Biochemist: Which surface does the binder cover? The target is a DUF1330 domain-containing protein from Roseobacteraceae.

Target sequence: MPVKVIALVTINDDQPRALAAYLEATLPLLEAVGGSITQRFTVQGQVVGSMPARSVMIIDYPSYEAVQELFESEAYQNIIPTRNLAFKDYTVSVVSMETTVI

Starting minibinder: SNSISSEDIREKIKILLRLIARLYRLEKAAGKAGDASKAENKKKIAETRKEIKSVMDELQDYFA

Predicted structure:
Amino acid sequence: MPVKVIALVTINDDQPRALAAYLEATLPLLEAVGGSITQRFTVQGQVVGSMPARSVMIIDYPSYEAVQELFESEAYQNIIPTRNLAFKDYTVSVVSMETTVI
Amino acid sequence: SNSISSEDIREKIKILLRLIARLYRLEKAAGKAGDASKAENKKKIAETRKEIKSVMDELQDYFA
């Protein structure tokens, strides 16, 4: 069952090496599990509440198990300290799809 | 919703890594010289930092 992931992301401008290392390690992992980034949004401003991040990404995965395979992999676990340097804000949530939308 | 593909992001990562390597070499050389007579090296460092910031801004927009 395909799932969507919402990522809230703000890059740490002070850590370009960490960002490069993170992206270099994780883009192949995303591809390997069949994940793809399908939508991106810039947060222009807040209407209510504080800004959670500068960017919102929607990533499509073929299944919830594919999300687990990526994020629980040894390769991903090894890059978490680099992720913590590369981003000021970084959260990832799996969301449920509604049966009917329109 | 944007046109930036995964190929585009990989290309920007390559550029970023080249700039980071260049900056490292320039800063190492400047540390050894250490004076104002190396003003050209300081200018190259500043230019390289500006290029890195430009790529970082593009990568943030990619996440946008």

Structural biologist: It covers a largely hydrophobic helix face and the neighbouring strands. The binder's two helices lie against target Pro16, Leu19, Ala20, Leu23 and Leu27, while its C-terminal tail reaches the strands. All structures and binding effects here are computed, not measured. The starting design is our first reference.

Biochemist: Is R10I+I13W+Q60L predicted to harm or help the complex?

Structural biologist: Harm it. No reliable placement emerges. Binder Arg10 pairs with target Glu31, and binder Gln60 hydrogen-bonds to target Ile11 and Ser55; hydrocarbon side chains can do neither. Tryptophan may also crowd target Leu23.

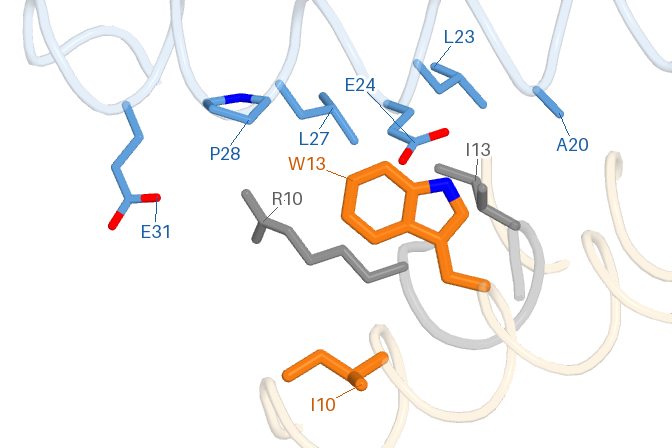
Binder I13W and R10I near target Leu23, Leu27 and Glu31, with old side chains gray, new ones orange and target residues blue. Each close-up shows one of several predicted models, with close polar atoms joined by dashes; the description keeps to bonds found in a majority of the models.

Biochemist: Suppose L17F+M56A+L59Y were present. Would predicted binding be poorer?

Structural biologist: Yes, and the pose becomes uncertain. Alanine probably cannot replace binder Met56 across target Asp13, Pro16 and Leu19, while the rings add bulk where leucines meet target Ala20 and Leu19.

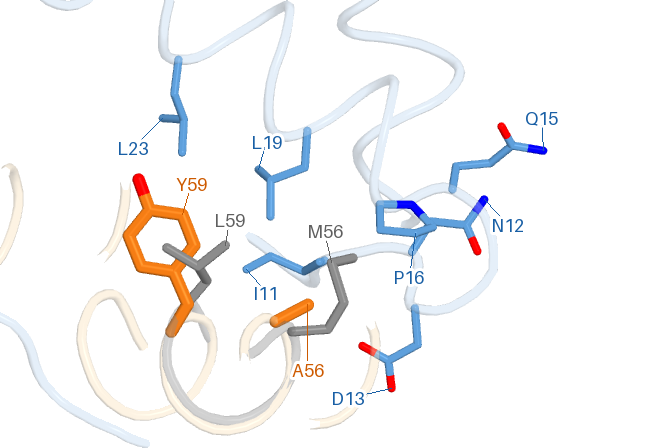
Binder M56A and L59Y near target Asp13, Pro16 and Leu19.

Biochemist: What affinity change is expected for L17M+I20W+Y62W?

Structural biologist: A decrease, with no dependable pose. In the reference, binder Leu17 touches target Ala20, Ile20 touches target Pro16 and Arg17, and Tyr62 touches target Ile37 and Arg40. The tryptophans may be too large.

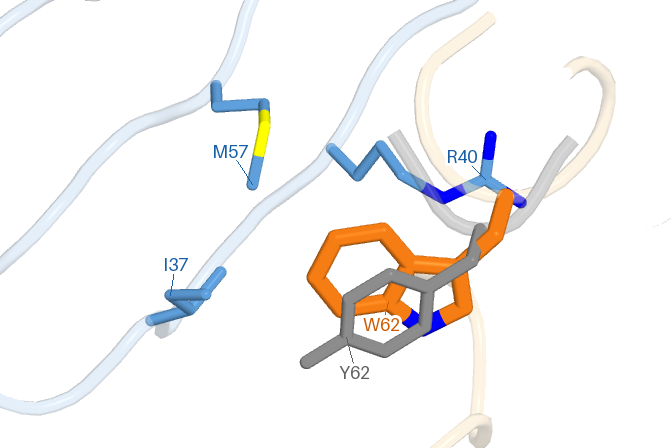
Binder Y62W near target Ile37, Arg40 and Met57.

Biochemist: Is the predicted effect of R10K+M56Q+Q60A positive, negative or null?

Structural biologist: Negative, and the placement is unresolved. Lysine keeps the charge facing target Glu31, but glutamine makes binder position 56 polar beside target Leu19, and alanine removes binder Gln60's hydrogen-bonding side chain.

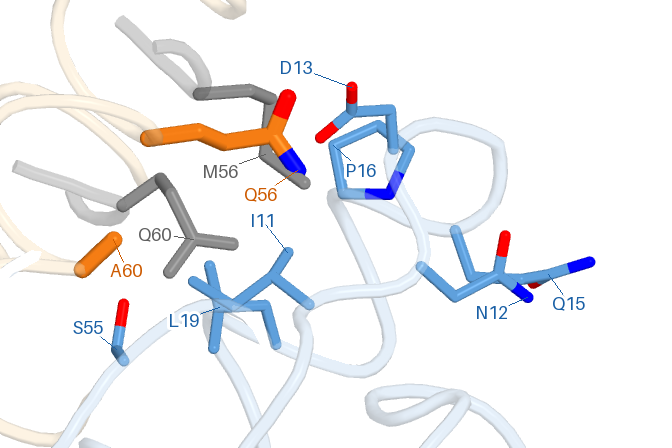
Binder M56Q and Q60A near target Ile11, Pro16, Leu19 and Ser55.

Biochemist: Should N2Q+L16K+A64L help or hurt?

Structural biologist: It is predicted to hurt, leaving no trustworthy pose. Binder Asn2 only grazes target Arg40, and Ala64 meets target Thr42. One suspect is lysine, which brings charge where binder Leu16 covers nonpolar target Pro16 and Ala20.

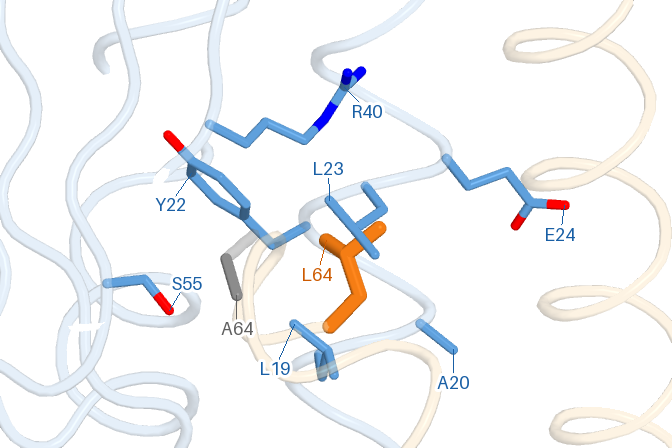
Binder A64L with target Tyr22, Leu23 and Arg40, the variant laid onto the reference pose.

Biochemist: With S1D+Q60Y, would we expect a poorer binder?

Structural biologist: Yes, one without a settled pose. Binder Ser1 hardly meets target Arg40, so I suspect the tyrosine, which may not fit where binder Gln60 bonds to the target's strands.

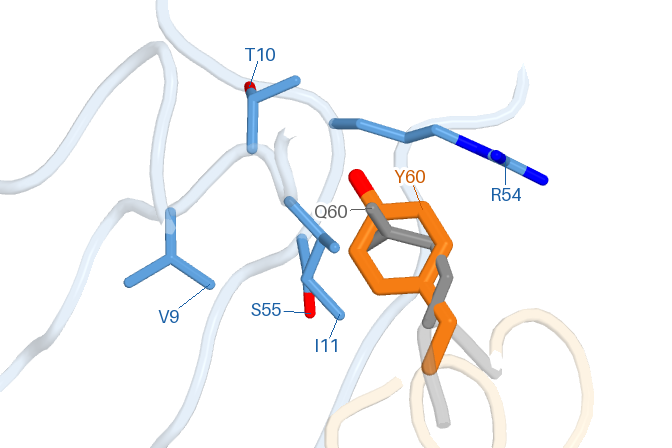
Binder Q60Y near target Val9, Ile11 and Ser55.

Biochemist: How should affinity change with I13V+Y62F?

Structural biologist: An increase is predicted, making this the reference. Binder Ile13 touches target Leu23, whereas the smaller valine also meets Ala20 and Glu24, perhaps by seating closer. Binder Phe62 loses tyrosine's packing and backbone bond around target Ile37 and Arg40, only brushing Arg40 and Met57. Neither substitution is tested alone.

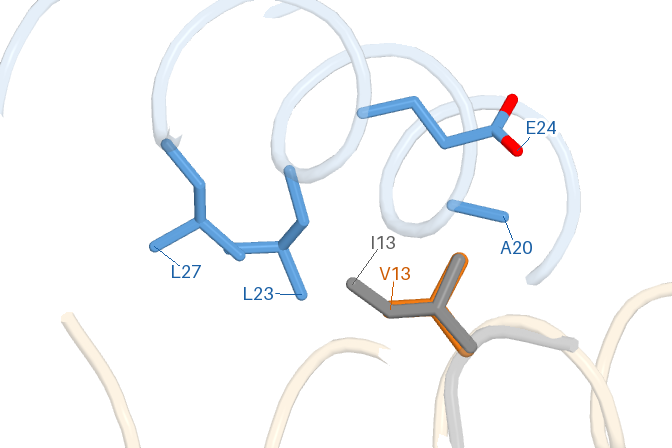
Binder I13V near target Ala20, Leu23 and Glu24.

Biochemist: Does R10F+V13L+D61I come out positive, negative or null?

Structural biologist: Negative in the prediction, with no convincing placement. Phenylalanine cannot pair with target Glu31, leucine may disturb valine's fit against the target helix, and binder position 61 loses its negative charge near target Arg40.

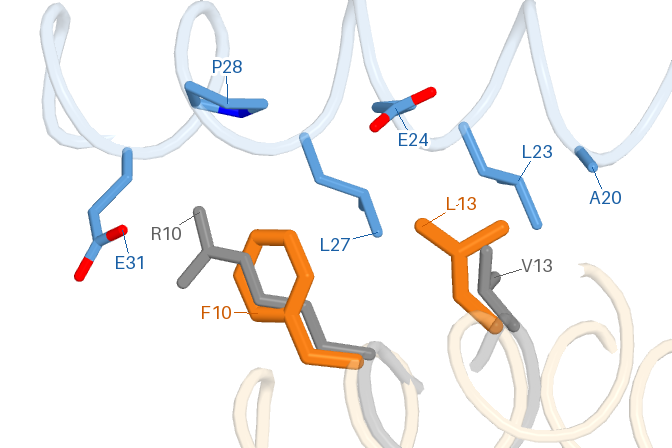
Binder V13L and R10F near target Leu23, Leu27 and Glu31.

Biochemist: Is V13A+L17Y+Q60N modelled as harmful or helpful?

Structural biologist: Very harmful, and the pose is undetermined. Asparagine may be too short for binder Gln60's bonds to target Val9, Ile11 and Ser55. Alanine offers target Leu23 less surface, and tyrosine may crowd target Ala20.

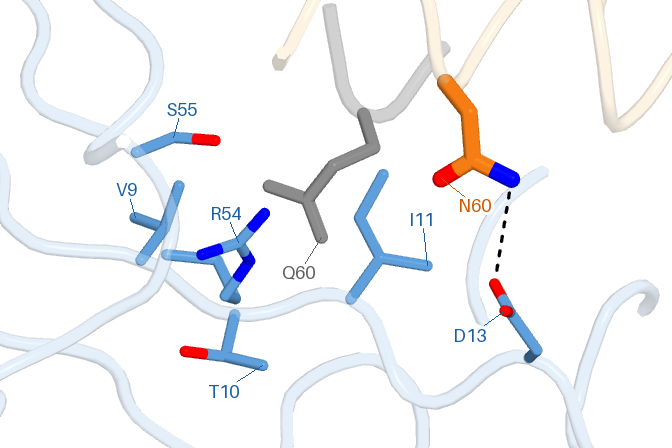
Binder Q60N near target Val9, Ile11 and Ser55.

Biochemist: Suppose we have Q60S+F63V. Is predicted binding weaker?

Structural biologist: Yes. Binder Ser60 keeps a backbone bond to target Ser55 but loses glutamine's side-chain bonds. Binder Val63 retains target Val9 and Met57 and gains Ala7, giving up phenylalanine's contacts with Ile11 and Phe87.

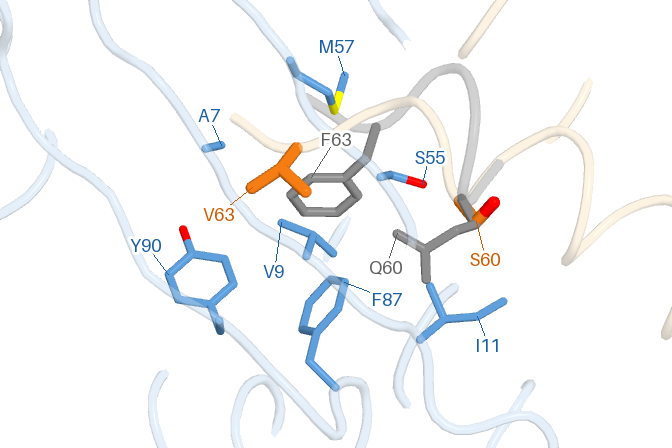
Binder F63V and Q60S near target Val9, Ile11 and Ser55, the old binder laid onto the new pose.

Biochemist: What is the expected affinity change for Y24E+F63V+A64I?

Structural biologist: A large increase, and this becomes the reference. Binder Glu24 forms a salt bridge with target Arg17, where tyrosine has no steady contact. Binder Val63 now meets target Val9, Tyr22, Phe87 and Tyr90. Where binder Ala64 touches just target Ile37, isoleucine adds Thr26, Leu30 and Leu70, and its backbone hydrogen-bonds to target Tyr22 and Tyr90.

F63V also appears in the previous, losing variant, so its value may depend on its partners. Perhaps the smaller residue lets the tail settle into this hydrophobic pocket.

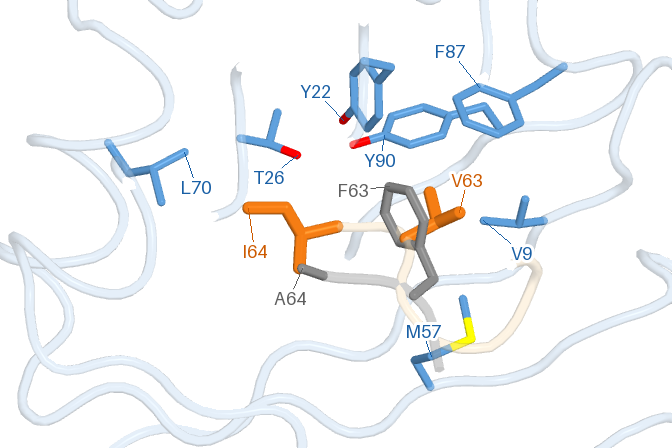
Binder F63V and A64I near target Val9, Tyr22, Thr26 and Tyr90, the old binder laid onto the new pose.

Biochemist: Which way does L16I+L59F+I64L move predicted affinity?

Structural biologist: Down. Binder Ile16 rests on target Pro16, and Phe59 adds target Leu19 to Leu23, but Leu64 leaves the pocket and both tyrosine bonds, merely skimming target Leu23. Side-chain shape may matter there, or the phenylalanine may displace the tail.

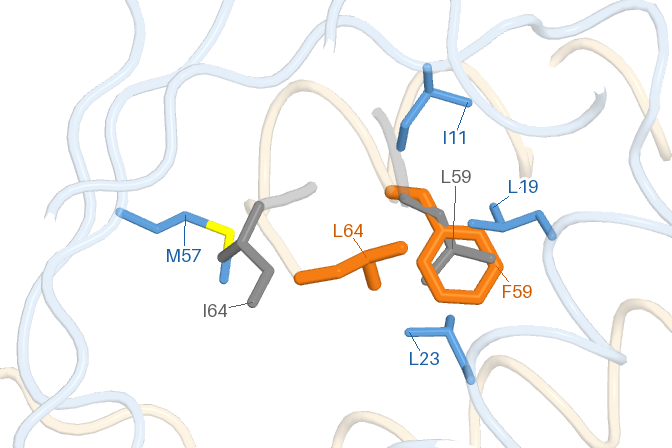
Binder I64L and L59F near target Leu19, Leu23 and Met57, the old binder laid onto the new pose.

Biochemist: Would L17M+I52A+M56P help or harm the modelled complex?

Structural biologist: Harm it greatly, with no credible pose left. Proline probably disrupts the binder's second helix where Met56 covers target Ile11, Asp13, Pro16 and Leu19. Alanine also trims binder Ile52's reach toward target Pro16.

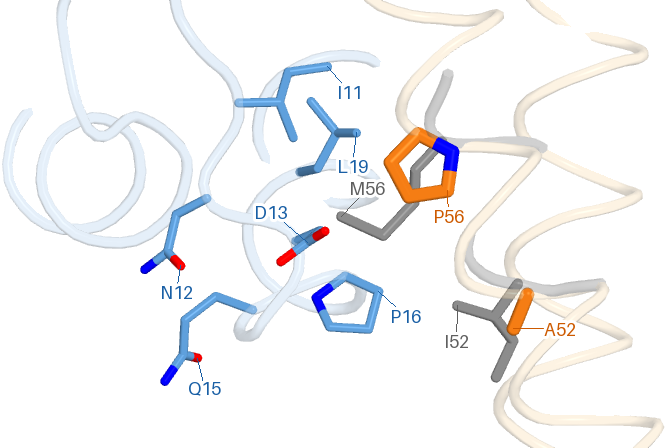
Binder M56P and I52A near target Ile11, Pro16 and Leu19.

Biochemist: Given R10E+L17M+V63L, is a poorer binder expected?

Structural biologist: Yes, much poorer, and the pose shifts. Binder Glu10 faces target Glu31, turning attraction into likely repulsion. Binder Leu63 has none of valine's steady contacts, while Met17 still touches target Ala20.

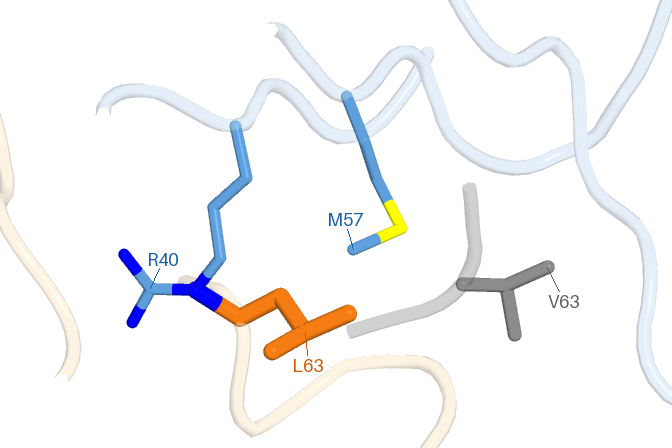
Binder V63L near target Arg40 and Met57, the old binder laid onto the new pose.

Biochemist: What does S3M+K53R+L59Y do to expected affinity?

Structural biologist: It lowers it sharply. Binder Arg53 preserves lysine's salt bridge with target Asp13, and Met3 gains target Thr38. However, binder Tyr59 loses leucine's contact with target Leu23, and Asp61 loses its bond to target Ser55. These changes only partly explain so large a drop.

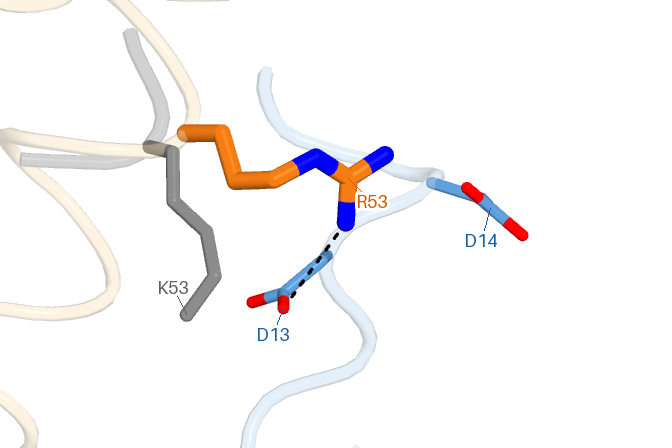
Binder K53R near target Asp13 and Asp14.

Biochemist: Is S3G+E24Q+I64R predicted to be positive, negative or null?

Structural biologist: Strongly negative, with a shifted pose. Binder Arg64 makes no lasting contact, plausibly because charge suits the hydrophobic pocket badly. Binder Gln24 replaces the salt bridge to target Arg17 with a hydrogen bond. Binder Gly3, like serine, hardly engages the target.

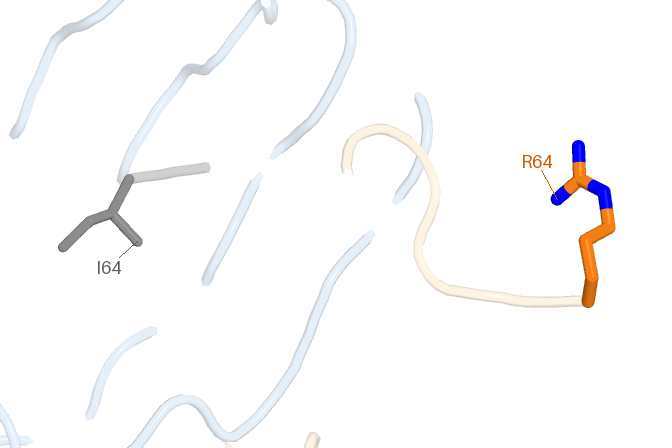
Binder I64R, the old binder laid onto the new pose, with no target residue close enough to draw.

Biochemist: Is I9L+I52V+Q60K expected to be helpful or harmful?

Structural biologist: Severely harmful. Binder Leu9 and Val52 keep target Leu27 and Pro16, respectively. Binder Lys60 still touches target Ile11 but loses Ser55, and binder Val63 parts from target Tyr22 and Tyr90. Lysine may therefore unsettle the tail.

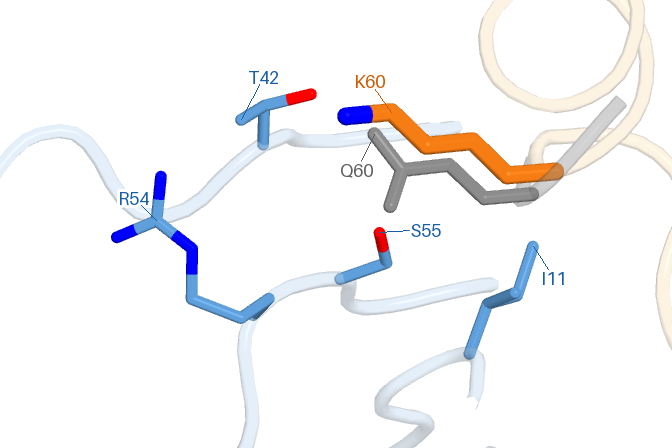
Binder Q60K near target Ile11, Arg54 and Ser55.

Biochemist: Suppose S3N+I4M+I20V were present. Would predicted binding suffer?

Structural biologist: No, it improves, giving a new reference. Binder Asn3 hydrogen-bonds to target Arg40, where serine only brushes target Ile37, and binder Asp61 gains a salt bridge to the same arginine. Binder Val20 keeps target Pro16 and Arg17, and position 4 still has no steady contact. The Arg40 interactions may explain the gain, though no substitution is isolated.

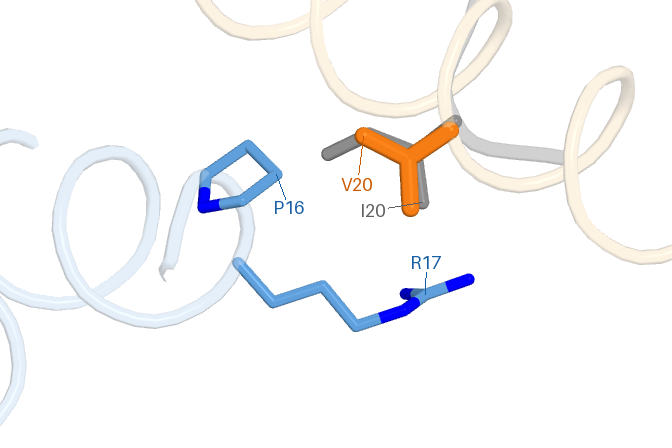
Binder I20V near target Pro16 and Arg17.

Biochemist: Which design is best overall?

Structural biologist: That one, carrying S3N+I4M+I13V+I20V+Y24E+Y62F+F63V+A64I. Its modelled interface is confident, and it is predicted to bind far better than the start.

Final sequence: SNNMSSEDIREKVKILLRLVARLERLEKAAGKAGDASKAENKKKIAETRKEIKSVMDELQDFVI

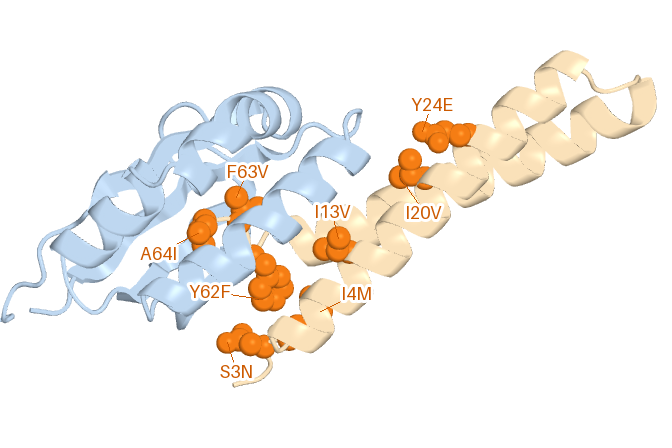
The final complex, target pale blue and binder pale orange, with side chains that differ from the start as orange spheres.

Biochemist: What does this target want from a binder?

Structural biologist: The predictions favor aliphatic side chains against its helix, from binder Ile9, Val13, Leu16, Leu17, Val20, Ile52, Met56 and Leu59. In the tail they favor beta-branched Val63 and Ile64 around target Tyr22, Phe62 against target Ile37 and Arg40, and Gln60 beside target Ile11, where every replacement belongs to a losing variant. They also favor polar partners: binder Arg10 for target Glu31, Glu24 for target Arg17, Lys53 for target Asp13, and Asn3 and Asp61 for target Arg40.

Because substitutions come in groups, individual blame is uncertain. Still, the predictions argue against new aromatic bulk on the binder's helices, proline within them, charge in hydrophobic sites, an acid facing target Glu31, and leucine at binder position 63 or 64.